# Antibody Fv designs against a FadR/GntR family transcriptional regulator

Target, a FadR/GntR family transcriptional regulator from Pseudomonadota (possibly a single domain): NRGSLSDTVYEALHELITTGAFAENSRLPSENDLALEYKVSRPVLRQALSRLRNEGLVESRQGSGSFVSRRATGSISFG

Starting Fv, numbered sequentially along each chain: VH: EVKLEESGGGLVQPGGSMKLSCVASGIKFHLYIASWVRQSPEKGLEWVAEIETKLDNYATHYAASVKGRFTISRDDSKSSVYLQMNNLRPEDTGIYYCTTEQPLIYPIQYWGQGTSLTVSS VL: DIVLTQSPASLAVSLGQRATISCRASESLLGRGHNYLNWFQQRPGQPPKLLIYAASNLFSGVPARFSGSGSGTDFSLNIHPMEEDDTAMYFCQQHYSLPWTFGGGTKLEIK

A model of the two together, with the target as the first chain:
């Protein structure tokens, strides 16, 4: 259940990032806000974010939250 | 390219029924909340109904003016959303747009071209 | 229901000048640091398209001459410099609470 929900949240965020809805280098909503918007627990949300970070689509900046990585959007995409 | 294509509109008498369909392409439709928004000269843009994704158990919501008469449904295997409209009234006349959005602060990402409904004697 | 009041209803602006459209909400649209107010452009014969989300963020592909500002209950859309292609209806929309509601629209045209 938790893994399946996390996969769904990951897929949704991945789509938003890769289509450019979240612009390169922009701040993502907080983990609390994202969990509320997707109606999942914070651990489920955190698992999805961890996958995005491992893939280089999201990066954490201490004290500032999570950001879309500079090369994640279509603004400079090749492929 | 993302495309939302509505169909099913036309002329119908008051009290009649009509079913609208919308097929999406170019997106992973199952990730999107699907909605119907209508537009008329008298009332402008008016949200009509929405159906959520699997994350929210496909929950549905309706504008008060259509609740009990309209039913929204979706078939993710066909990337489609439907609006069954019963007991139609002249005030339901307008252009009906299919819309999609993800369940975040981005409310409406894609709109179809619209399909016209006229409810008249 | 949250009522959105746009002003003016109609506006004519010379090429190259600034157009400013206002939207006032009957309740605050600010939640958890976000203003749930969007702006749409509708050219004649076309569906609306998203310009600005969360009051001030340009949607992908929207020219930088569009900008949004405001918070809480008072919001503005600015277009500078005005171009011929900007002749359209403009709508604000709240996505704060159901039912989602739209402003009455502002018709913008070249003077």
């Amino acid at each position: 259940n938790r893994g399946s929900l996390s996969d769904t949240v990951y897929e949704a965020l991945h789509e938003l990032i890769t289509t450019g809805a979240f612009a390169e280098n922009s701040r993502l909503p907080s983990e609390n806000d994202l969990a509320l918007e997707y109606k999942v627990s914070r651990p489920v949300l955190r698992q999805a974010l961890s996958r995005l970070r491992n893939e280089g689509l999201v990066e954490s900046r201490q004290g500032s939250g999570s950001f879309v990585s500079r090369r994640a959007t279509g603004s400079i995409s090749f492929g | 390219e993302v495309k939302l294509e509505e169909s099913g509109g036309g002329l119908v008498q008051p009290g009649g029924s009509m079913k609208l369909s919308c097929v999406a392409s170019g997106i992973k439709f199952h990730l999107y909340i699907a909605s119907w928004v209508r537009q008329s000269p008298e009332k402008g843009l008016e949200w009509v109904a929405e159906i959520e994704t699997k994350l929210d158990n496909y929950a549905t919501h309706y504008a008060a003016s259509v609740k009990g008469r309209f039913t929204i449904s979706r078939d993710d295997s066909k990337s489609s959303v439907y609006l069954q409209m019963n007991n139609l009234r002249p005030e339901d006349t307008g252009i009906y747009y299919c819309t999609t959005e993800q369940p975040l602060i981005y409310p409406i990402q894609y709109w179809g071209q619209g399909t016209s409904l006229t409810v008249s004697s | 229901d949250i009522v959105l009041t746009q002003s003016p209803a109609s506006l004519a602006v010379s090429l190259g000048q600034r157009a400013t459209i206002s939207c006032r909400a009957s309740e605050s649209l600010l939640g958890r640091g976000h203003n749930y107010l969007n702006w749409f452009q509708q050219r004649p014969g076309q569906p609306p398209k998203l310009l600005i989300y969360a009051a001030s963020n340009l949607f992908s592909g929207v020219p930088a001459r569009f900008s949004g500002s405001g918070s809480g209950t008072d919001f503005s859309l600015n277009i500078h410099p005005m171009e011929e292609d900007d002749t359209a209806m403009y709508f604000c929309q709240q996505h704060y609470s159901l039912p989602w509601t739209f402003g009455g629209g502002t018709k913008l045209e070249i003077k």

All structures and effects on binding described here were computed, and none has been tested experimentally.

## Round 1: threonine in place of heavy-chain Ile33, lysine in place of heavy-chain Pro103, asparagine in place of light-chain His34

Predicted binding was stronger than for the starting design, and this variant became the running best. In CDR-H3, Lys103 kept proline's contact with target Tyr38 and added a hydrogen bond to the backbone of target Glu37, although its charge lay near target Lys39. Light-chain Asn34 lost histidine's hydrogen bond to target Asp33, and heavy-chain position 33 made no lasting contact before or after. The new bond may have helped, but the changes were not separated.

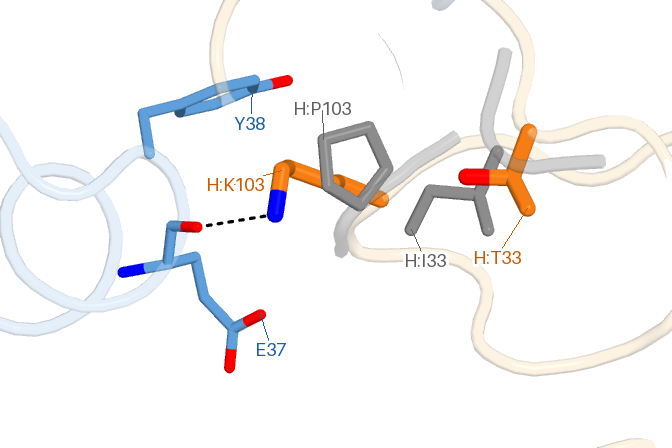
Lysine in place of heavy-chain Pro103 and threonine in place of Ile33, with target Glu37 and Tyr38 (old side chains gray, new ones orange, target blue). These views use one predicted model apiece and draw its polar contacts as dashes; the text counts only contacts that most of the models share.

## Round 2: arginine in place of heavy-chain Gln102

This change was predicted to destabilize the complex greatly and was dropped. Gln102 had rested against target Leu16, whereas the variant could not be placed reliably. A long, charged side chain may fit poorly beside that nonpolar helix residue.

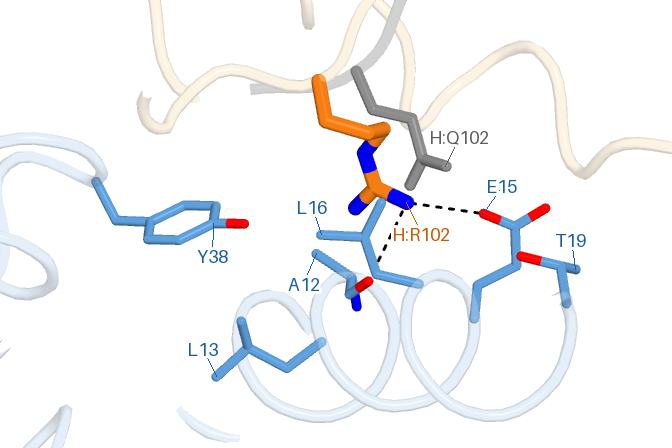
Arginine in place of heavy-chain Gln102, with target Ala12, Glu15, Leu16 and Tyr38.

## Round 3: heavy-chain phenylalanine in place of Leu31, isoleucine in place of Leu55, asparagine in place of Lys103, leucine in place of Tyr106

The variant was expected to be a much weaker binder, so the running best stood. Phe31 covered target Glu11, Ala12 and Glu15 as leucine had, but the Fv shifted and heavy-chain His30 lost its hydrogen bond to target Glu11. Ile55 touched target Thr8 instead of Tyr38, Asn103 lay against target Glu37 without lysine's backbone bond, and Leu106 only grazed the target. New hydrogen bonds from CDR-H3 to target Glu37 and Tyr38 apparently did not compensate.

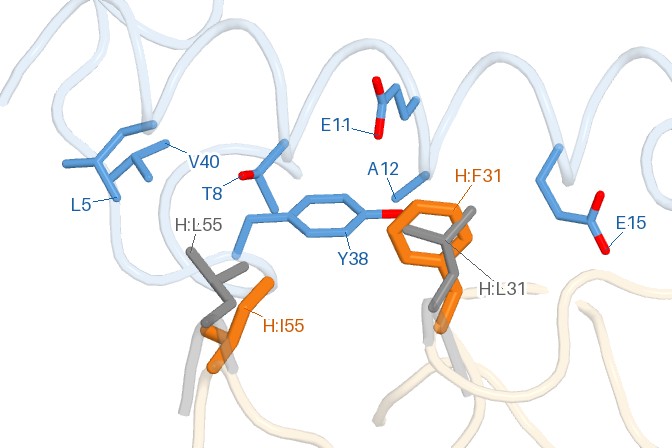
Heavy-chain phenylalanine in place of Leu31 and isoleucine in place of Leu55, with target Thr8, Glu11, Glu15 and Tyr38.

## Round 4: heavy-chain arginine in place of Ile27, valine in place of Leu55, asparagine in place of Asp56

Predicted binding was far weaker, and none of the changes was kept. No dependable pose emerged. Ile27 had only brushed target Glu15, but in CDR-H2 Leu55 had contacted target Tyr38 and Asp56 had formed a salt bridge with target Lys39. Shortening the former and neutralizing the latter may have loosened this loop's hold.

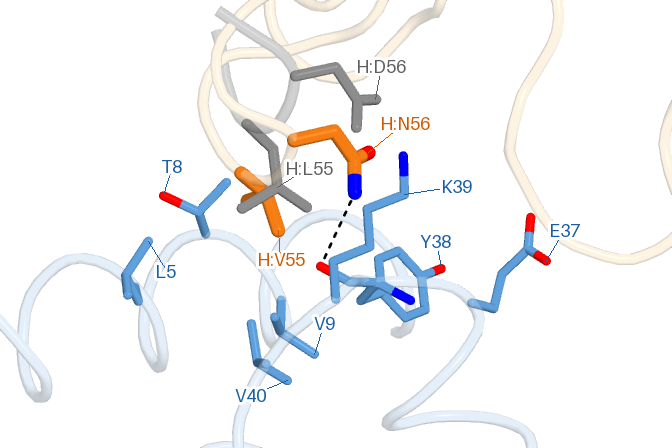
Heavy-chain valine in place of Leu55 and asparagine in place of Asp56, with target Thr8, Tyr38 and Lys39.

## Round 5: heavy-chain phenylalanine in place of Leu31, glutamate in place of Gln102, methionine in place of Leu104, phenylalanine in place of Tyr106

Together these were predicted to destabilize the complex substantially and were discarded. Leu104 had reached the nonpolar target residues Leu16, Phe22 and Leu34, whereas Met104 met only target Glu37 and Tyr38. That loss plausibly outweighed a new hydrogen bond from Glu102 to target Tyr38 and new contacts of Phe106 with target Phe22 and Pro29. Phe31 kept leucine's contacts, but heavy-chain His30 again lost its bond.

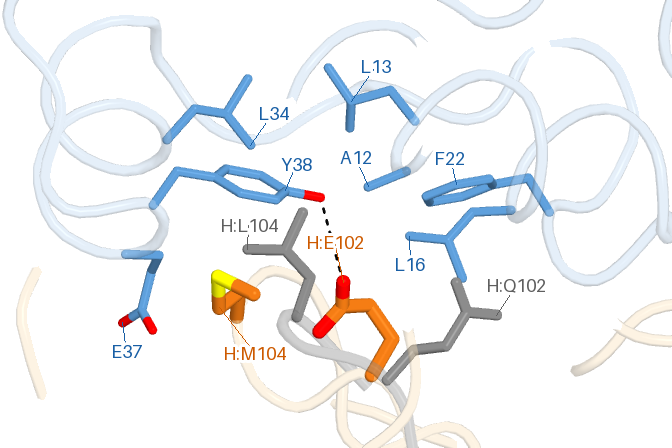
Heavy-chain methionine in place of Leu104 and glutamate in place of Gln102, with target Leu16, Phe22, Leu34 and Tyr38.

## Round 6: heavy-chain tryptophan in place of Ile27, isoleucine in place of Leu31, methionine in place of Leu104

A much weaker binder was expected, and the running best was retained. The pose was too uncertain to read contacts. The changes added bulk near target Glu15 and reshaped the leucines that had covered the target's Glu11–Glu15 stretch and its nonpolar patch; any of them could have been responsible.

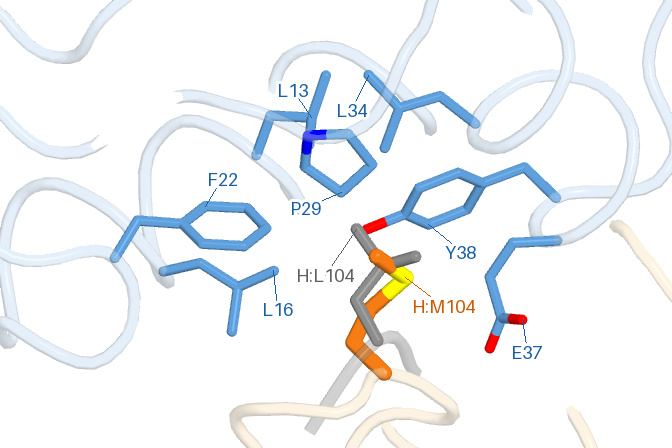
Methionine in place of heavy-chain Leu104, with target Leu16, Phe22 and Leu34.

## Round 7: heavy-chain glycine in place of Ile27, tyrosine in place of Lys28, phenylalanine in place of Leu104

Predicted binding weakened sharply, and the variant was set aside. Its position on the target was unresolved. Lys28 had lain against target Glu15 and bonded to it through its own backbone, an arrangement that a flexible neighboring glycine might disturb. Phenylalanine may also have been too large for the site Leu104 occupied.

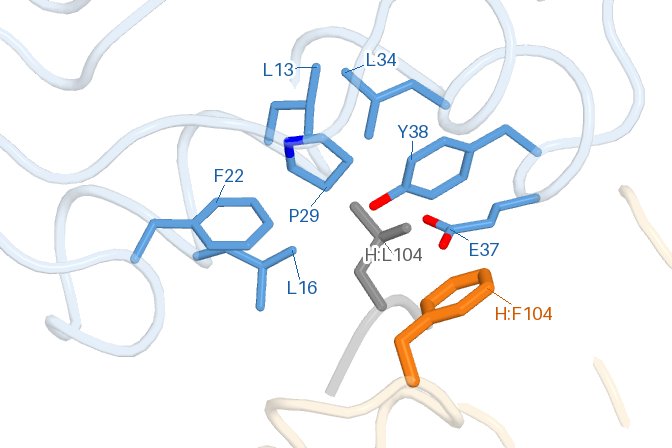
Phenylalanine in place of heavy-chain Leu104, with target Leu16, Phe22 and Leu34.

## Round 8: heavy-chain phenylalanine in place of Tyr32, histidine in place of Asp56, phenylalanine in place of Ile105

These changes were predicted to destabilize the complex markedly and were not carried forward. Phe32 still touched target Glu15 but lacked the hydroxyl to hydrogen-bond with it. His56 lay against target Tyr38 and Lys39 without aspartate's salt bridge. Phe105 reached target Pro29 and Asp33, where isoleucine had made no consistent contact, but this apparently did not offset the lost polar interactions.

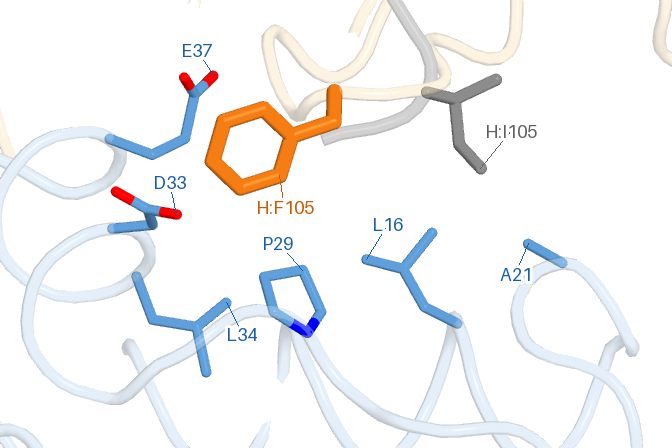
Phenylalanine in place of heavy-chain Ile105, with target Pro29 and Asp33.

## Round 9: arginine in place of heavy-chain Tyr32

With this change alone, predicted binding was far weaker, and tyrosine was retained. Arg32 formed a salt bridge with target Glu15, replacing tyrosine's hydrogen bond and close packing. Heavy-chain Gln102 gained contact with target Ala12, while heavy-chain Leu55 left target Tyr38. Considered with round 8, this suggested that the site suited a ring and hydroxyl together better than a complementary charge.

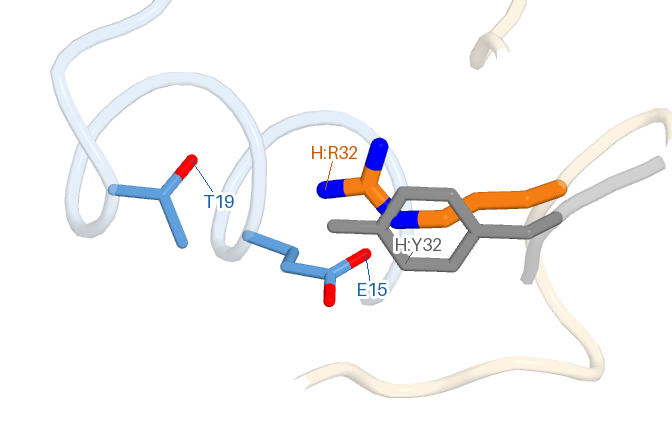
Arginine in place of heavy-chain Tyr32, with target Glu15 and Thr19.

## Round 10: heavy-chain phenylalanine in place of Leu31, aspartate in place of Leu55, arginine in place of Lys103; light-chain asparagine in place of Ser60

The variant was expected to bind much more weakly and was not adopted. The Fv shifted, Asp55 lost leucine's contact with target Tyr38, and Arg103 merely skimmed target Glu37. Light-chain Asn60 gained a hydrogen bond to the backbone of target Gly20. Phe31 preserved leucine's contacts, but, as in rounds 3 and 5, the bond from heavy-chain His30 to target Glu11 disappeared, hinting that the ring displaced its neighbor.

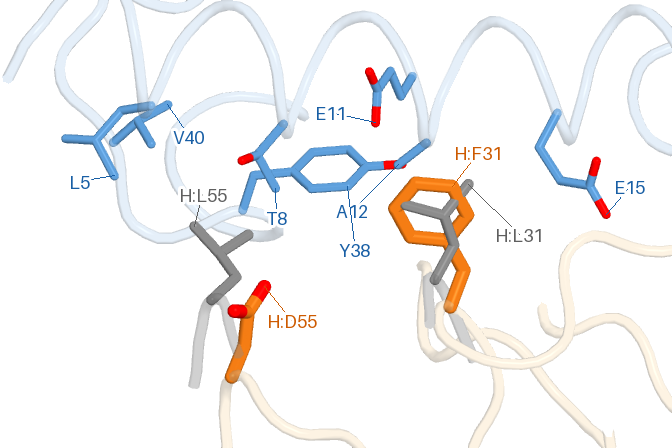
Heavy-chain phenylalanine in place of Leu31 and aspartate in place of Leu55, with target Thr8, Glu11, Glu15 and Tyr38.

## Round 11: heavy-chain arginine in place of Leu55, glycine in place of Glu101, glycine in place of Tyr106, phenylalanine in place of Ile108

This set was predicted to stabilize the complex and became the running best. Arg55 touched target Thr8 and hydrogen-bonded to the backbone of target Tyr38, while heavy-chain Asp56 lost its salt bridge. The CDR-H3 positions had no persistent target contact before or after. However, light-chain Arg32, Tyr36 and Phe59 now engaged target Leu36, Glu37 and Ala21, respectively, so a reshaped CDR-H3 may have let the light chain approach more closely.

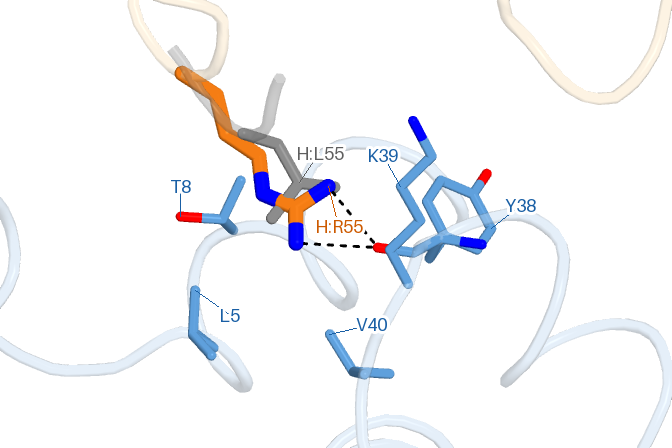
Arginine in place of heavy-chain Leu55, with target Thr8, Tyr38 and Lys39.

## Round 12: heavy-chain leucine in place of Lys28, lysine in place of Arg55, glutamate in place of Lys103, valine in place of Leu104

Predicted binding fell far below that of the running best, which stayed unchanged. No trustworthy pose was obtained. Valine may have been too short for the nonpolar patch, and Glu103 brought a negative charge near target Glu37. The contacts of Lys28 with target Glu15 and of Arg55 with target Thr8 and Tyr38 were also at stake, leaving the cause open.

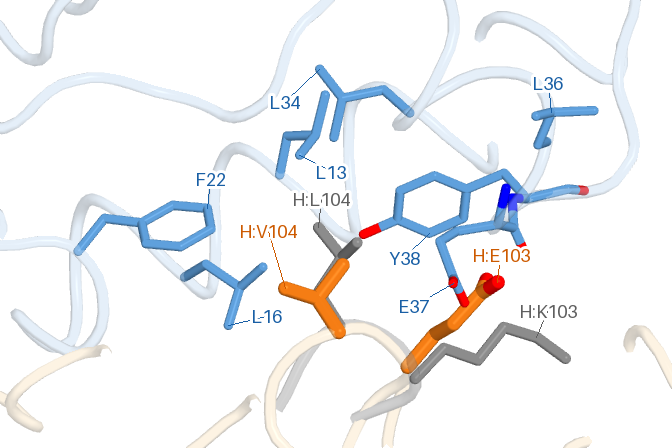
Heavy-chain valine in place of Leu104 and glutamate in place of Lys103, overlaid on the earlier design's pose, with target Leu16, Phe22 and Glu37.

## Round 13: leucine in place of heavy-chain Arg55

The variant was expected to be a stronger binder and became the running best. Leucine gave up arginine's backbone hydrogen bond but nestled against target Thr8 and Tyr38. Heavy-chain Asp56 recovered its salt bridge with target Lys39, and heavy-chain Lys103 settled against target Glu37 and Tyr38. A neutral, nonpolar side chain probably suited this site beside a target lysine better. The reversal also showed that the predicted gain in round 11 came from the CDR-H3 changes as a group.

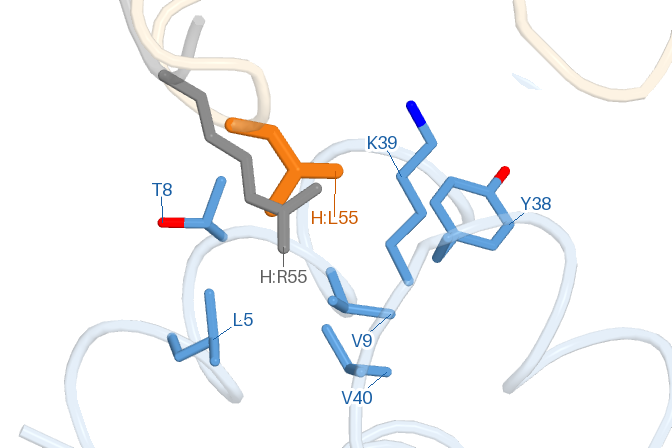
Leucine in place of heavy-chain Arg55, with target Thr8, Tyr38 and Lys39.

## Round 14: heavy-chain histidine in place of Ile27, glutamine in place of Lys28, tyrosine in place of Lys103; light-chain threonine in place of Tyr36

The combination was predicted to destabilize the complex severely and was dropped. His27 stayed peripheral, and Gln28 added a hydrogen bond to target Glu15. Target Glu37, however, lost much of its support: Tyr103 scarcely reached it, the short light-chain Thr36 lost tyrosine's hydrogen bond, and light-chain Arg32 lost its salt bridge. These losses probably outweighed the gains, which included a salt bridge from heavy-chain Glu52 to target Lys39.

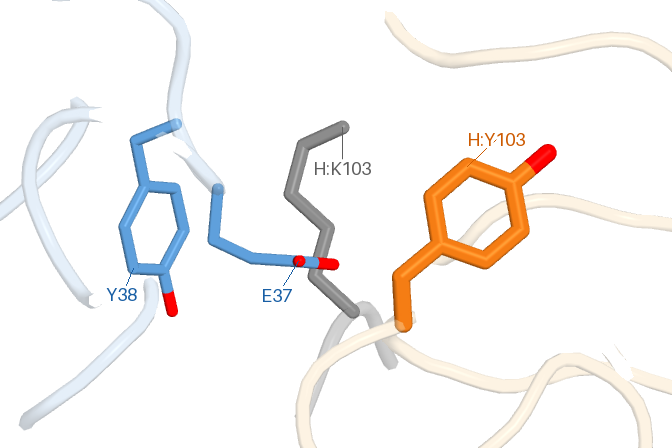
Tyrosine in place of heavy-chain Lys103, with target Glu37 and Tyr38.

## Round 15: heavy-chain arginine in place of Tyr32, proline in place of Lys103, glutamate in place of Leu104; light-chain tyrosine in place of Phe59

Predicted binding was much weaker, and the running best remained. The variant could not be positioned with confidence. Glu104 put a charge where leucine had met the nonpolar patch and target Glu37, and Arg32 had already been unfavorable alone. The effects of replacing Lys103 beside target Tyr38 and light-chain Phe59 beside target Ala21 could not be separated.

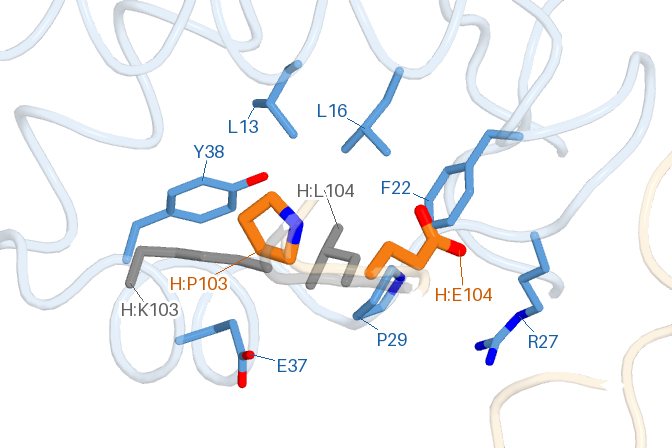
Heavy-chain glutamate in place of Leu104 and proline in place of Lys103, overlaid on the earlier design's pose, with target Leu16, Phe22, Glu37 and Tyr38.

## Final design

The round 13 design was best overall, with a confidently modeled interface and far stronger predicted binding than the starting Fv. It carried heavy-chain Thr33, Gly101, Lys103, Gly106 and Phe108 and light-chain Asn34.

Final sequence: VH: EVKLEESGGGLVQPGGSMKLSCVASGIKFHLYTASWVRQSPEKGLEWVAEIETKLDNYATHYAASVKGRFTISRDDSKSSVYLQMNNLRPEDTGIYYCTTGQKLIGPFQYWGQGTSLTVSS VL: DIVLTQSPASLAVSLGQRATISCRASESLLGRGNNYLNWFQQRPGQPPKLLIYAASNLFSGVPARFSGSGSGTDFSLNIHPMEEDDTAMYFCQQHYSLPWTFGGGTKLEIK

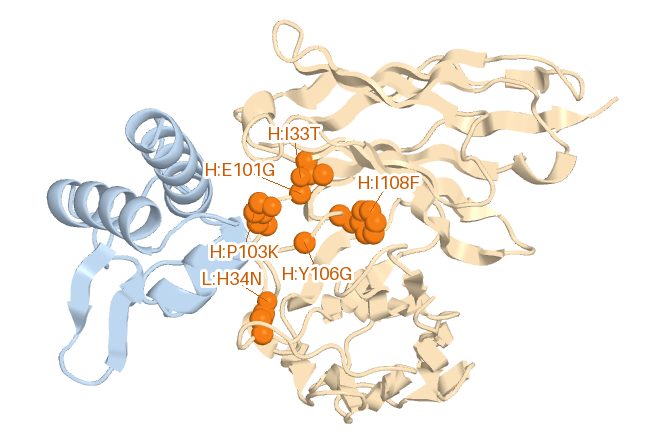
The final complex, with the target pale blue, the Fv pale orange and side chains differing from the start as orange spheres.

## What the predictions favored at this target

The predictions favored leucine at heavy-chain position 104, covering target Leu16, Phe22, Pro29 and Leu34 with support from heavy-chain Gln102 and Ile105. Target Glu15 was best served by heavy-chain Tyr32, Leu31 and the backbone of Lys28. Target Glu37 was held by heavy-chain Lys103 and light-chain Arg32 and Tyr36, while target Tyr38 and Lys39 suited a nonpolar Leu55 and an acidic Asp56 in the heavy chain. Heavy-chain Gly101, Gly106 and Phe108 helped as a group without steady target contact.

The clearest changes to avoid, each isolated, were arginine at heavy-chain position 32 or 102 and, less severely, at 55. Every variant that replaced heavy-chain Leu31, Asp56 or Leu104 was also predicted to bind far more weakly, although always alongside other changes.